# Editing a minibinder against a VapC toxin

The target is a bacterial VapC family toxin from a type II toxin-antitoxin system: MSPARPLLLDTCAAIWLVNGDPMTADSRSSITAVQRANLGVYVSPMTAWEIATLVAKNRLRLALSPEAWFDALLDLAGVRLAAMPPKVLIASAVLPGTPPRDPVDRILAATGRAFGYLIITRDGELMDYAQAGHIEAIGC

The starting binder has 63 residues and three helices: MEELERRFREIFEEFEKQVKEWLEKNGLSPEELEWWEGDPEMQKIFRKFYRKLMQILRELKQQ

Predicted structure:
Amino acid sequence: MSPARPLLLDTCAAIWLVNGDPMTADSRSSITAVQRANLGVYVSPMTAWEIATLVAKNRLRLALSPEAWFDALLDLAGVRLAAMPPKVLIASAVLPGTPPRDPVDRILAATGRAFGYLIITRDGELMDYAQAGHIEAIGC
Amino acid sequence: MEELERRFREIFEEFEKQVKEWLEKNGLSPEELEWWEGDPEMQKIFRKFYRKLMQILRELKQQ
Repeated sequence: MSPARPLLLDTCAAIWLVNGDPMTADSRSSITAVQRANLGVYVSPMTAWEIATLVAKNRLRLALSPEAWFDALLDLAGVRLAAMPPKVLIASAVLPGTPPRDPVDRILAATGRAFGYLIITRDGELMDYAQAGHIEAIGC
Repeated sequence: MEELERRFREIFEEFEKQVKEWLEKNGLSPEELEWWEGDPEMQKIFRKFYRKLMQILRELKQQ
């Protein structure tokens, strides 16, 4: 068995975690293992941007403001805010291979690469990038 | 909202172009990015990008 690794959620996975929506057995096992090992379930500051834009576009309906929703996400057990230092932002500009086109996904990939996170996502471009060997990801 | 999202993409596109041009000008590969911290030109590129990003985030909060 591989040792548990810190996780990095994409925005969709973060929404599912807050809502208590069903996740794959692999995702649940990974989250449980990380919680037991006290390694952290990380979320990007860019998730706050995505939540705010989805709400503004009427693509996501929340009982809380986007800011309050993001605070609630960070209050969940084992959830932590991922750092977004200059080195991550710069690396996102020059990712190897065929990185995702969306800037948020590029930042997520660069974050995972910089800190050794296992990315939980269902995004096709991120999964393709993992399949090409540039990040580590599992489906949620 | 569509204008703000377009501007978001545009500042990242500009930033990516400038980082790639800086690497090429200095004969560096992406694996050699660590040298950016000592370079005044790269620091100006990053500060310009970061200022624009923060302005977009501030405008989003006002909506």

The site is mostly helical. On the target, M46, W49, A52 and T53 form one patch beside K57, while P86, L89, I90, A93 and V94 form a second, hydrophobic one. The binder's first helix reaches both, also meeting target P103, V104 and R106. All structures and binding effects described here are computed predictions, not laboratory measurements.

## Contacts with target L89, A93 and W49

The first design makes the edit Y50L in helix 3, where the tyrosine rests against target L89. Predicted binding is sharply reduced, and the binder cannot be placed reliably. Leucine is hydrophobic too, so the ring's reach or shape may matter.

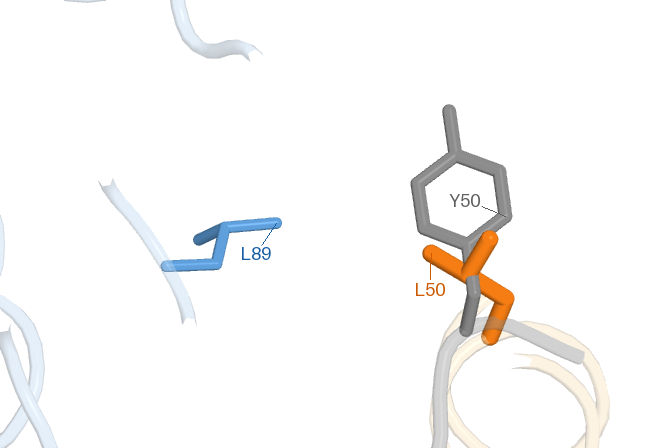
Y50L beside target L89, with the old side chain gray, the new one orange and target residues blue. Only one of the repeated predictions is pictured each time, with dashes for its possible hydrogen bonds; some don't hold up in repeat predictions, and the text doesn't count them.

V19L lengthens a helix 1 side chain that touches target A93. It scores far below the incumbent, the best design so far, and has no dependable bound arrangement. Leucine's shape may fit this spot poorly.

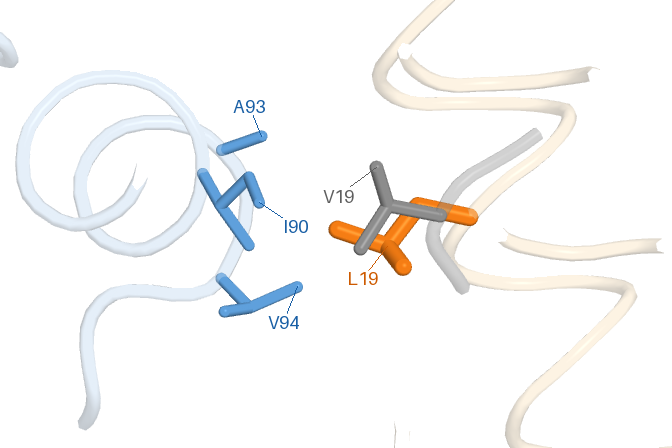
V19L near target I90, A93 and V94.

Next, E16Q neutralizes a glutamate that touches target A93 and forms a salt bridge with target R106, while L57F enlarges a leucine on target W49. Predicted binding is improved, making this the incumbent. Q16 loses the salt bridge, but F57 reaches target M46 as well as W49, and binder F12 gains target S92 and R106. Broader packing may explain the gain, though this design cannot separate the edits.

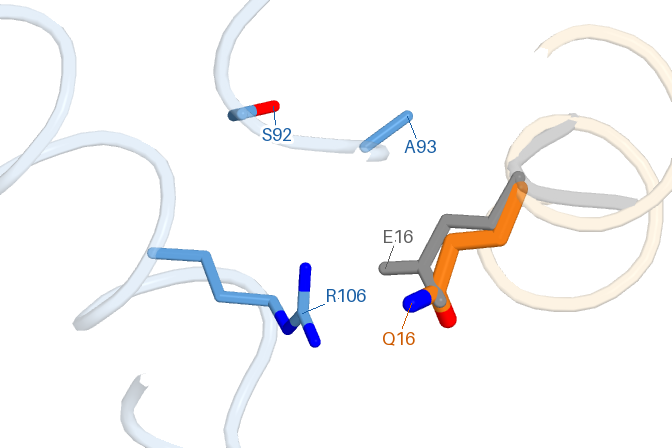
E16Q with target S92, A93 and R106.

## The binder's aromatic face

L33H, Y50I and F57V alter residues lying against target I90 and A91, L89, and M46 and W49, respectively. The result is a much poorer predicted binder with no clear placement. Adding polarity while removing two rings probably erodes hydrophobic packing.

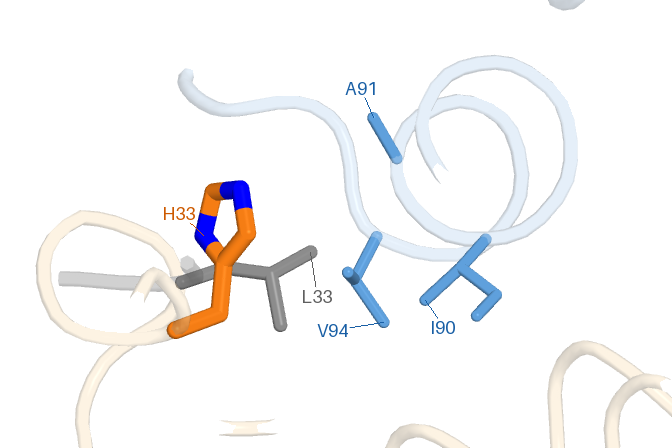
L33H, overlaid on the earlier design's pose, near target I90, A91 and V94.

Y50L returns on the current incumbent, again replacing the ring against target L89. Predicted affinity is much lower and the docking is uncertain. The edits at 16 and 57 apparently do not make this tyrosine dispensable.

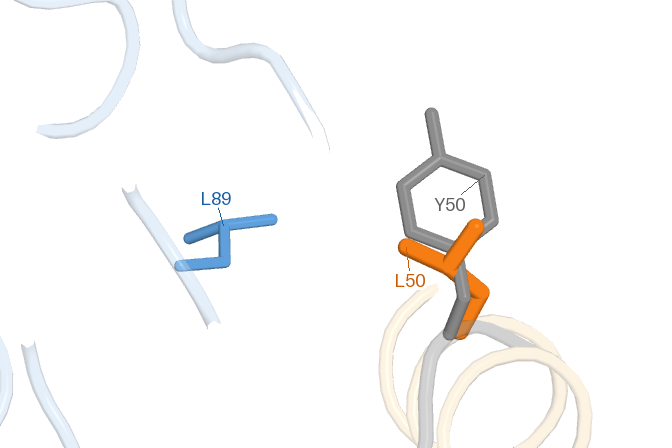
Y50L next to target L89.

F8Y adds a hydroxyl to a ring nestled among target M46, W49, P103 and V104, and F15I replaces a ring on target L89, I90 and A93. The pair scores far below the incumbent, without a trustworthy complex. A buried hydroxyl or lost ring surface could be responsible.

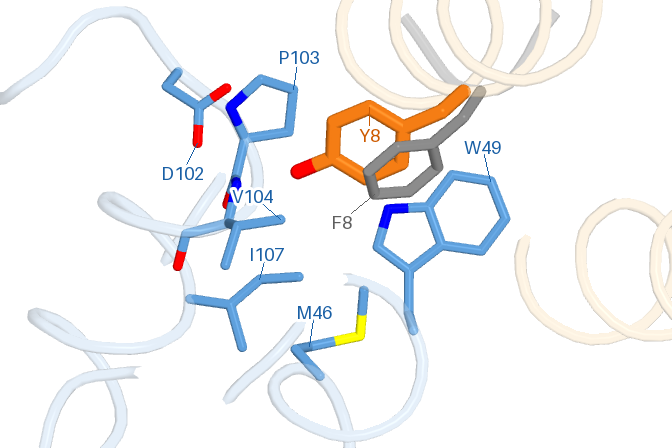
F8Y, overlaid on the earlier design's pose, among target M46, W49, P103 and V104.

E5D shortens the glutamate paired with target K57, V19N puts an amide by target A93 and V94, and F57Y adds a hydroxyl by target M46 and W49. Predicted binding is greatly reduced, and no reliable contacts emerge. One possible cost is stripping water from polar groups at nonpolar surfaces.

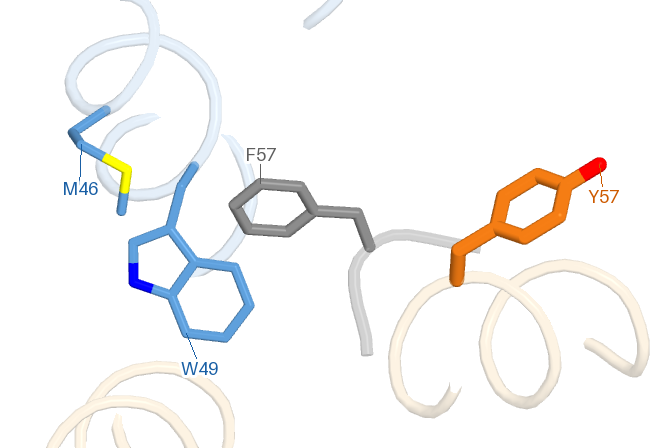
F57Y, overlaid on the earlier design's pose, beside target M46 and W49.

E5S, F8H and F12L all fall in helix 1. E5 pairs with target K57, F8 sits between target W49 and P103, and F12 touches target S92, P103, R106 and I107. This is a far poorer predicted binder, with no settled position. The smaller side chains may leave this face underpacked.

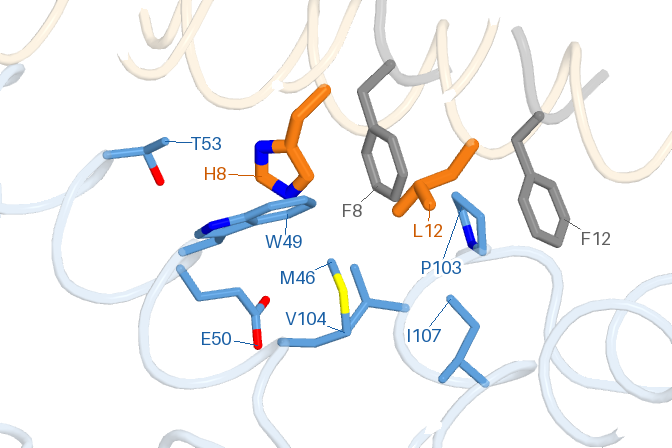
F12L and F8H near target M46, W49, P103 and I107.

Q16E and F57L restore the starting residues at positions facing target A93 and target M46 and W49, while F49W enlarges a binder ring on target L89. Predicted affinity is much lower. E16 regains its salt bridge and the tryptophan keeps target L89, but L57 only grazes target W49. Binder F12 loses target S92 and R106, and binder F15 loses target L89. The salt bridge seemingly cannot offset the lost packing.

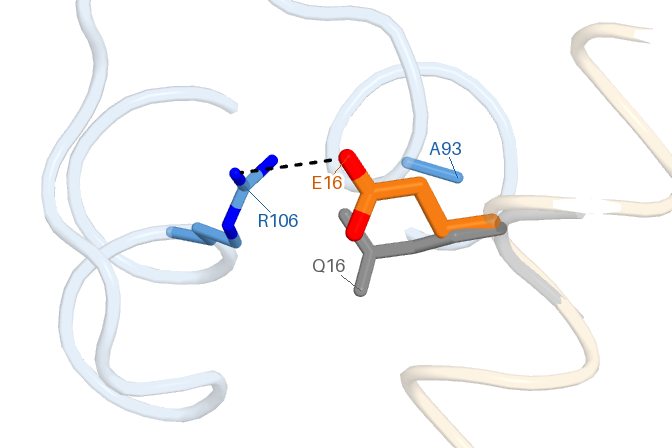
Q16E with target A93 and R106.

F57L alone removes the ring spanning target M46 and W49. It scores below the incumbent. Leucine retains only target W49, suggesting that phenylalanine's extra reach contributes to the earlier gain.

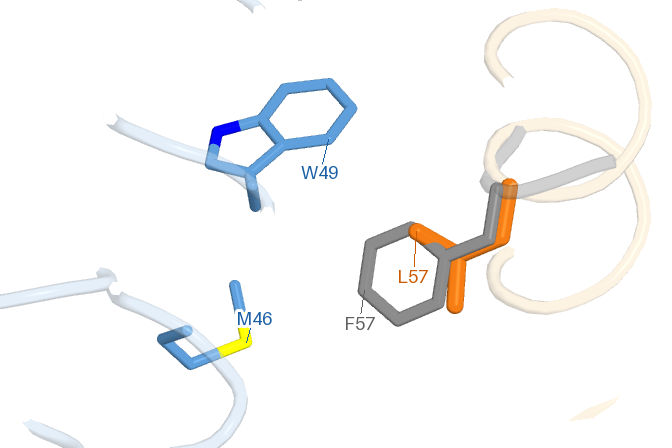
F57L beside target M46 and W49.

F8W enlarges the ring between target W49 and P103, while F57A strips away the one on target M46 and W49. Predicted binding is steeply reduced, leaving the placement unresolved. Crowding at 8 and a gap at 57 are both plausible.

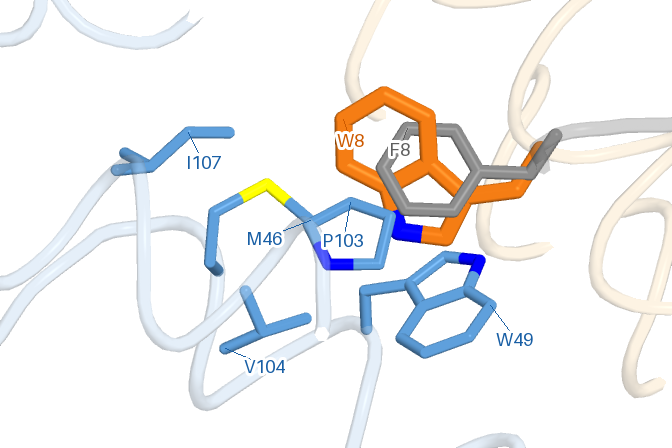
F8W among target M46, W49, P103 and V104.

F46L changes a helix 3 residue that covers target P86, L89 and I90. The design scores far below the incumbent and finds no convincing fit. Leucine probably cannot cover this patch as a flat ring does.

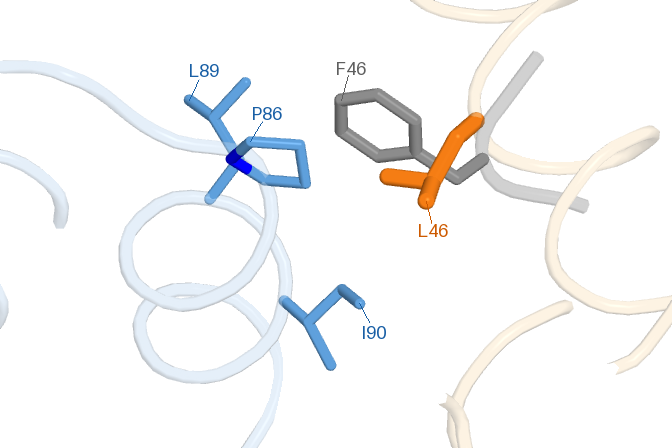
F46L against target P86, L89 and I90.

## The charged rim

E5Q neutralizes the partner of target K57, E31W enlarges a loop residue that just brushes target P96, and M42R puts a charge where methionine meets target I90. Predicted affinity is far lower, with no credible docking. Arginine on a hydrophobic surface is one suspect, though no edit is isolated.

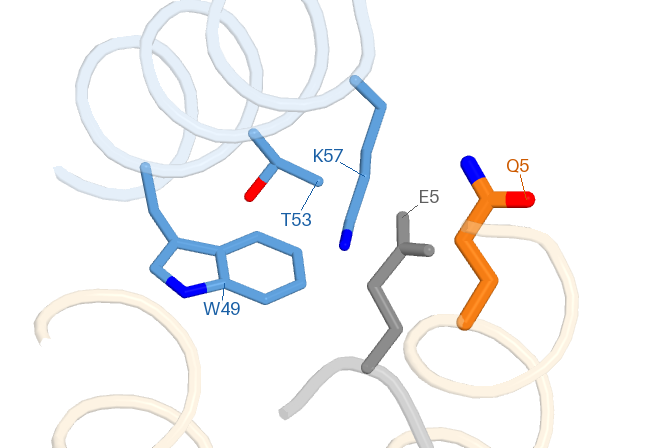
E5Q near target W49, T53 and K57.

E5M alone replaces the glutamate that lies against target T53 and K57. It yields a poorer predicted binder. Methionine touches both and adds target W49, and binder Q16 gains a hydrogen bond to the target A93 backbone. However, target K57 loses its salt bridge and its contact with binder M1, so charge pairing seems worth more here than extra packing.

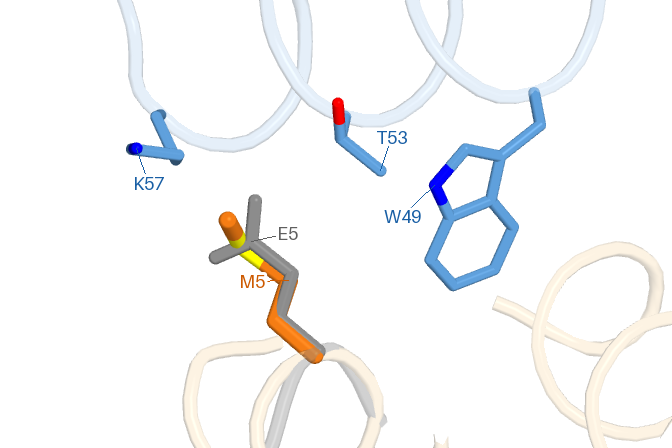
E5M with target W49, T53 and K57.

E37L edits a helix 2 glutamate that has no lasting contact with the target. Predicted binding is improved, and this becomes the incumbent. Leucine settles against target K87 and I90, although binder V19 and L23 lose target V94. It likely extends the hydrophobic interface, since lysine's long carbon chain also offers a packing surface.

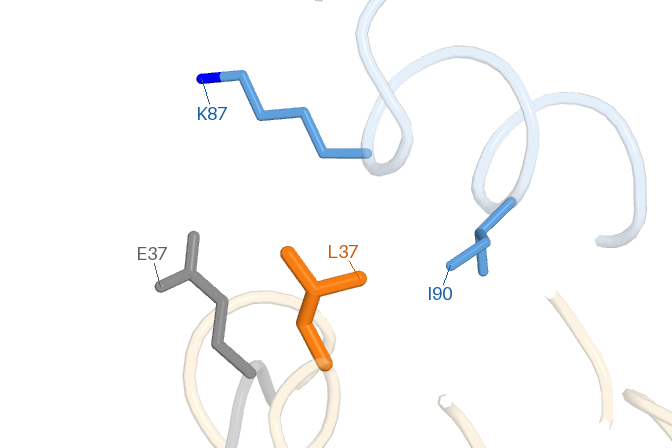
E37L beside target K87 and I90.

R9Y replaces a helix 1 arginine salt-bridged to target D102, G38Q changes a loop residue without a regular target partner, and L60M alters a contact with target W49 and A52. Predicted affinity is higher, and all three edits carry forward. Y9 hydrogen-bonds to target D102 and leans on target P103, Q38 stays unengaged, and M60 keeps the same neighbors. Binder E5 loses packing against target T53 and K57. Tyrosine's mix of polar and nonpolar contact may help, but the credit belongs to the set.

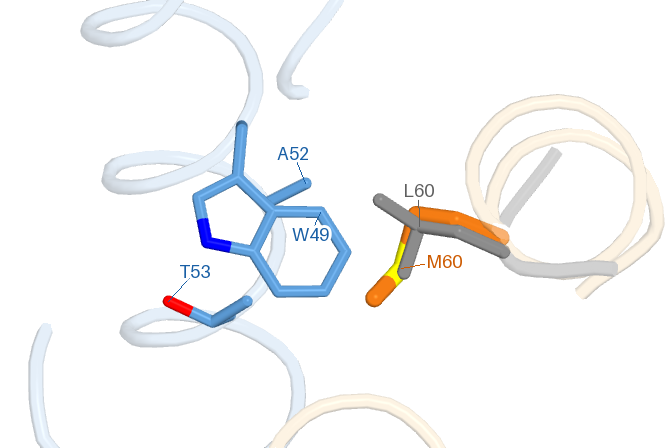
L60M near target W49, A52 and T53.

## Around target I90

E13D shortens a residue with no persistent target contact, V19I enlarges the valine on target A93, and F46H changes the ring over target P86, L89 and I90. Together they score far below the incumbent. The modelled complex is too uncertain for contacts to explain why.

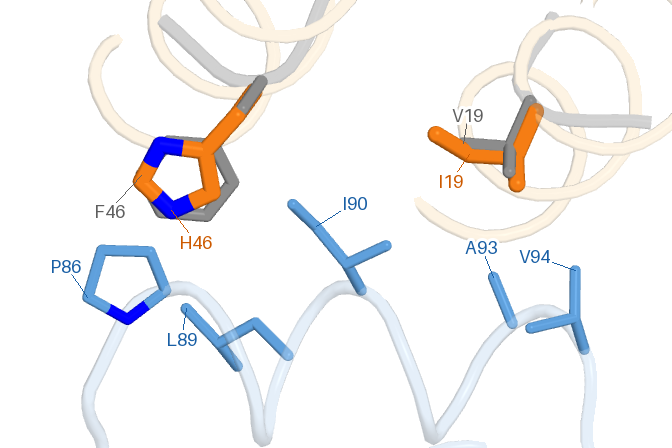
F46H and V19I with target P86, L89, I90, A93 and V94.

V19I by itself adds a carbon to the side chain on target A93. Predicted binding is essentially unchanged, so the incumbent stays. Isoleucine touches target I90 and V94 instead, while binder F12 picks up target A93. Unlike leucine, it branches next to the backbone as valine does, which may be why it fits.

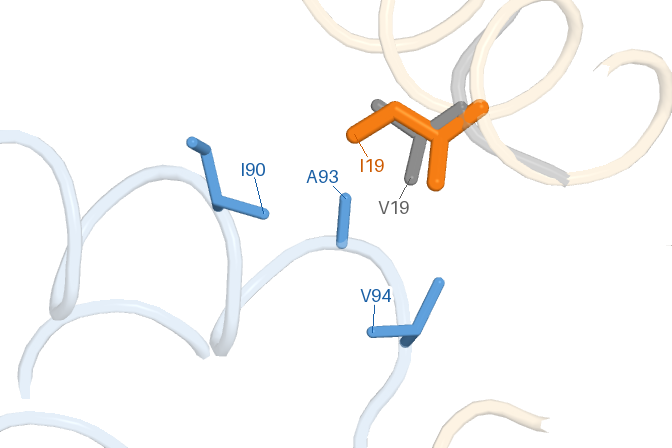
V19I near target I90, A93 and V94.

E34D shortens a glutamate that skims target K87, M42L changes a contact with target I90, and F46H again replaces the ring on target P86, L89 and I90. The design scores about level with the incumbent and is not kept. D34 forms a salt bridge with target K87, which binder L33 now touches, while L42 and H46 retain their partners. Histidine's flat ring may suffice here, or the other edits may compensate for it.

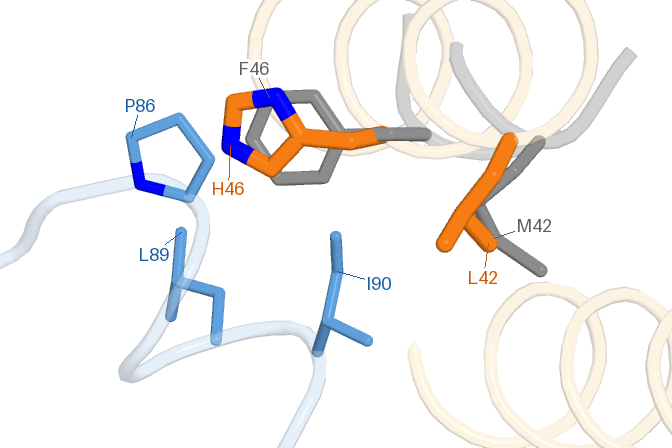
F46H and M42L against target P86, L89 and I90.

## The whole interface

The best design carries R9Y, E16Q, E37L, G38Q, L57F and L60M. It is a far better predicted binder than the start, with a confidently modelled interface.

Its sequence is: MEELERRFYEIFEEFQKQVKEWLEKNGLSPEELEWWLQDPEMQKIFRKFYRKLMQIFREMKQQ

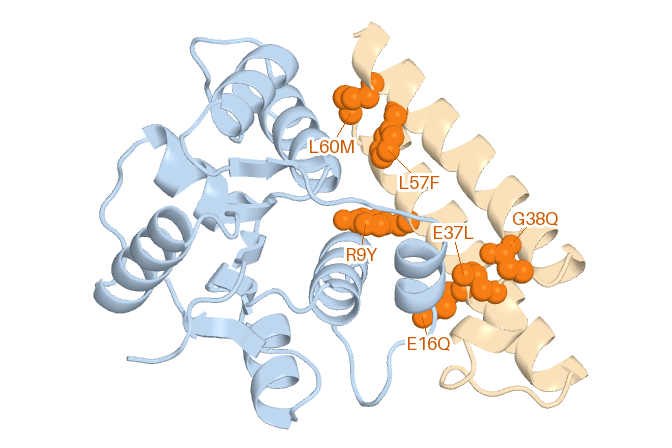
The final complex, with the target pale blue, the binder pale orange and side chains that differ from the start as orange spheres.

The predictions favor broad hydrophobic coverage of both target patches. Single edits support rings over leucine at binder F57 on target M46 and W49, binder F46 on target P86, L89 and I90, and binder Y50 on target L89. They also favor leucine at binder position 37, glutamate at 5 opposite target K57, and valine or isoleucine at 19.

Binder F8, F12 and F15 appear to anchor helix 1, with Y9 reaching target D102 and P103, though that evidence comes from contacts and combined edits. The predictions argue against leucine at 19, methionine at 5, and most combinations that shrink the rings or bring polar groups onto the hydrophobic face.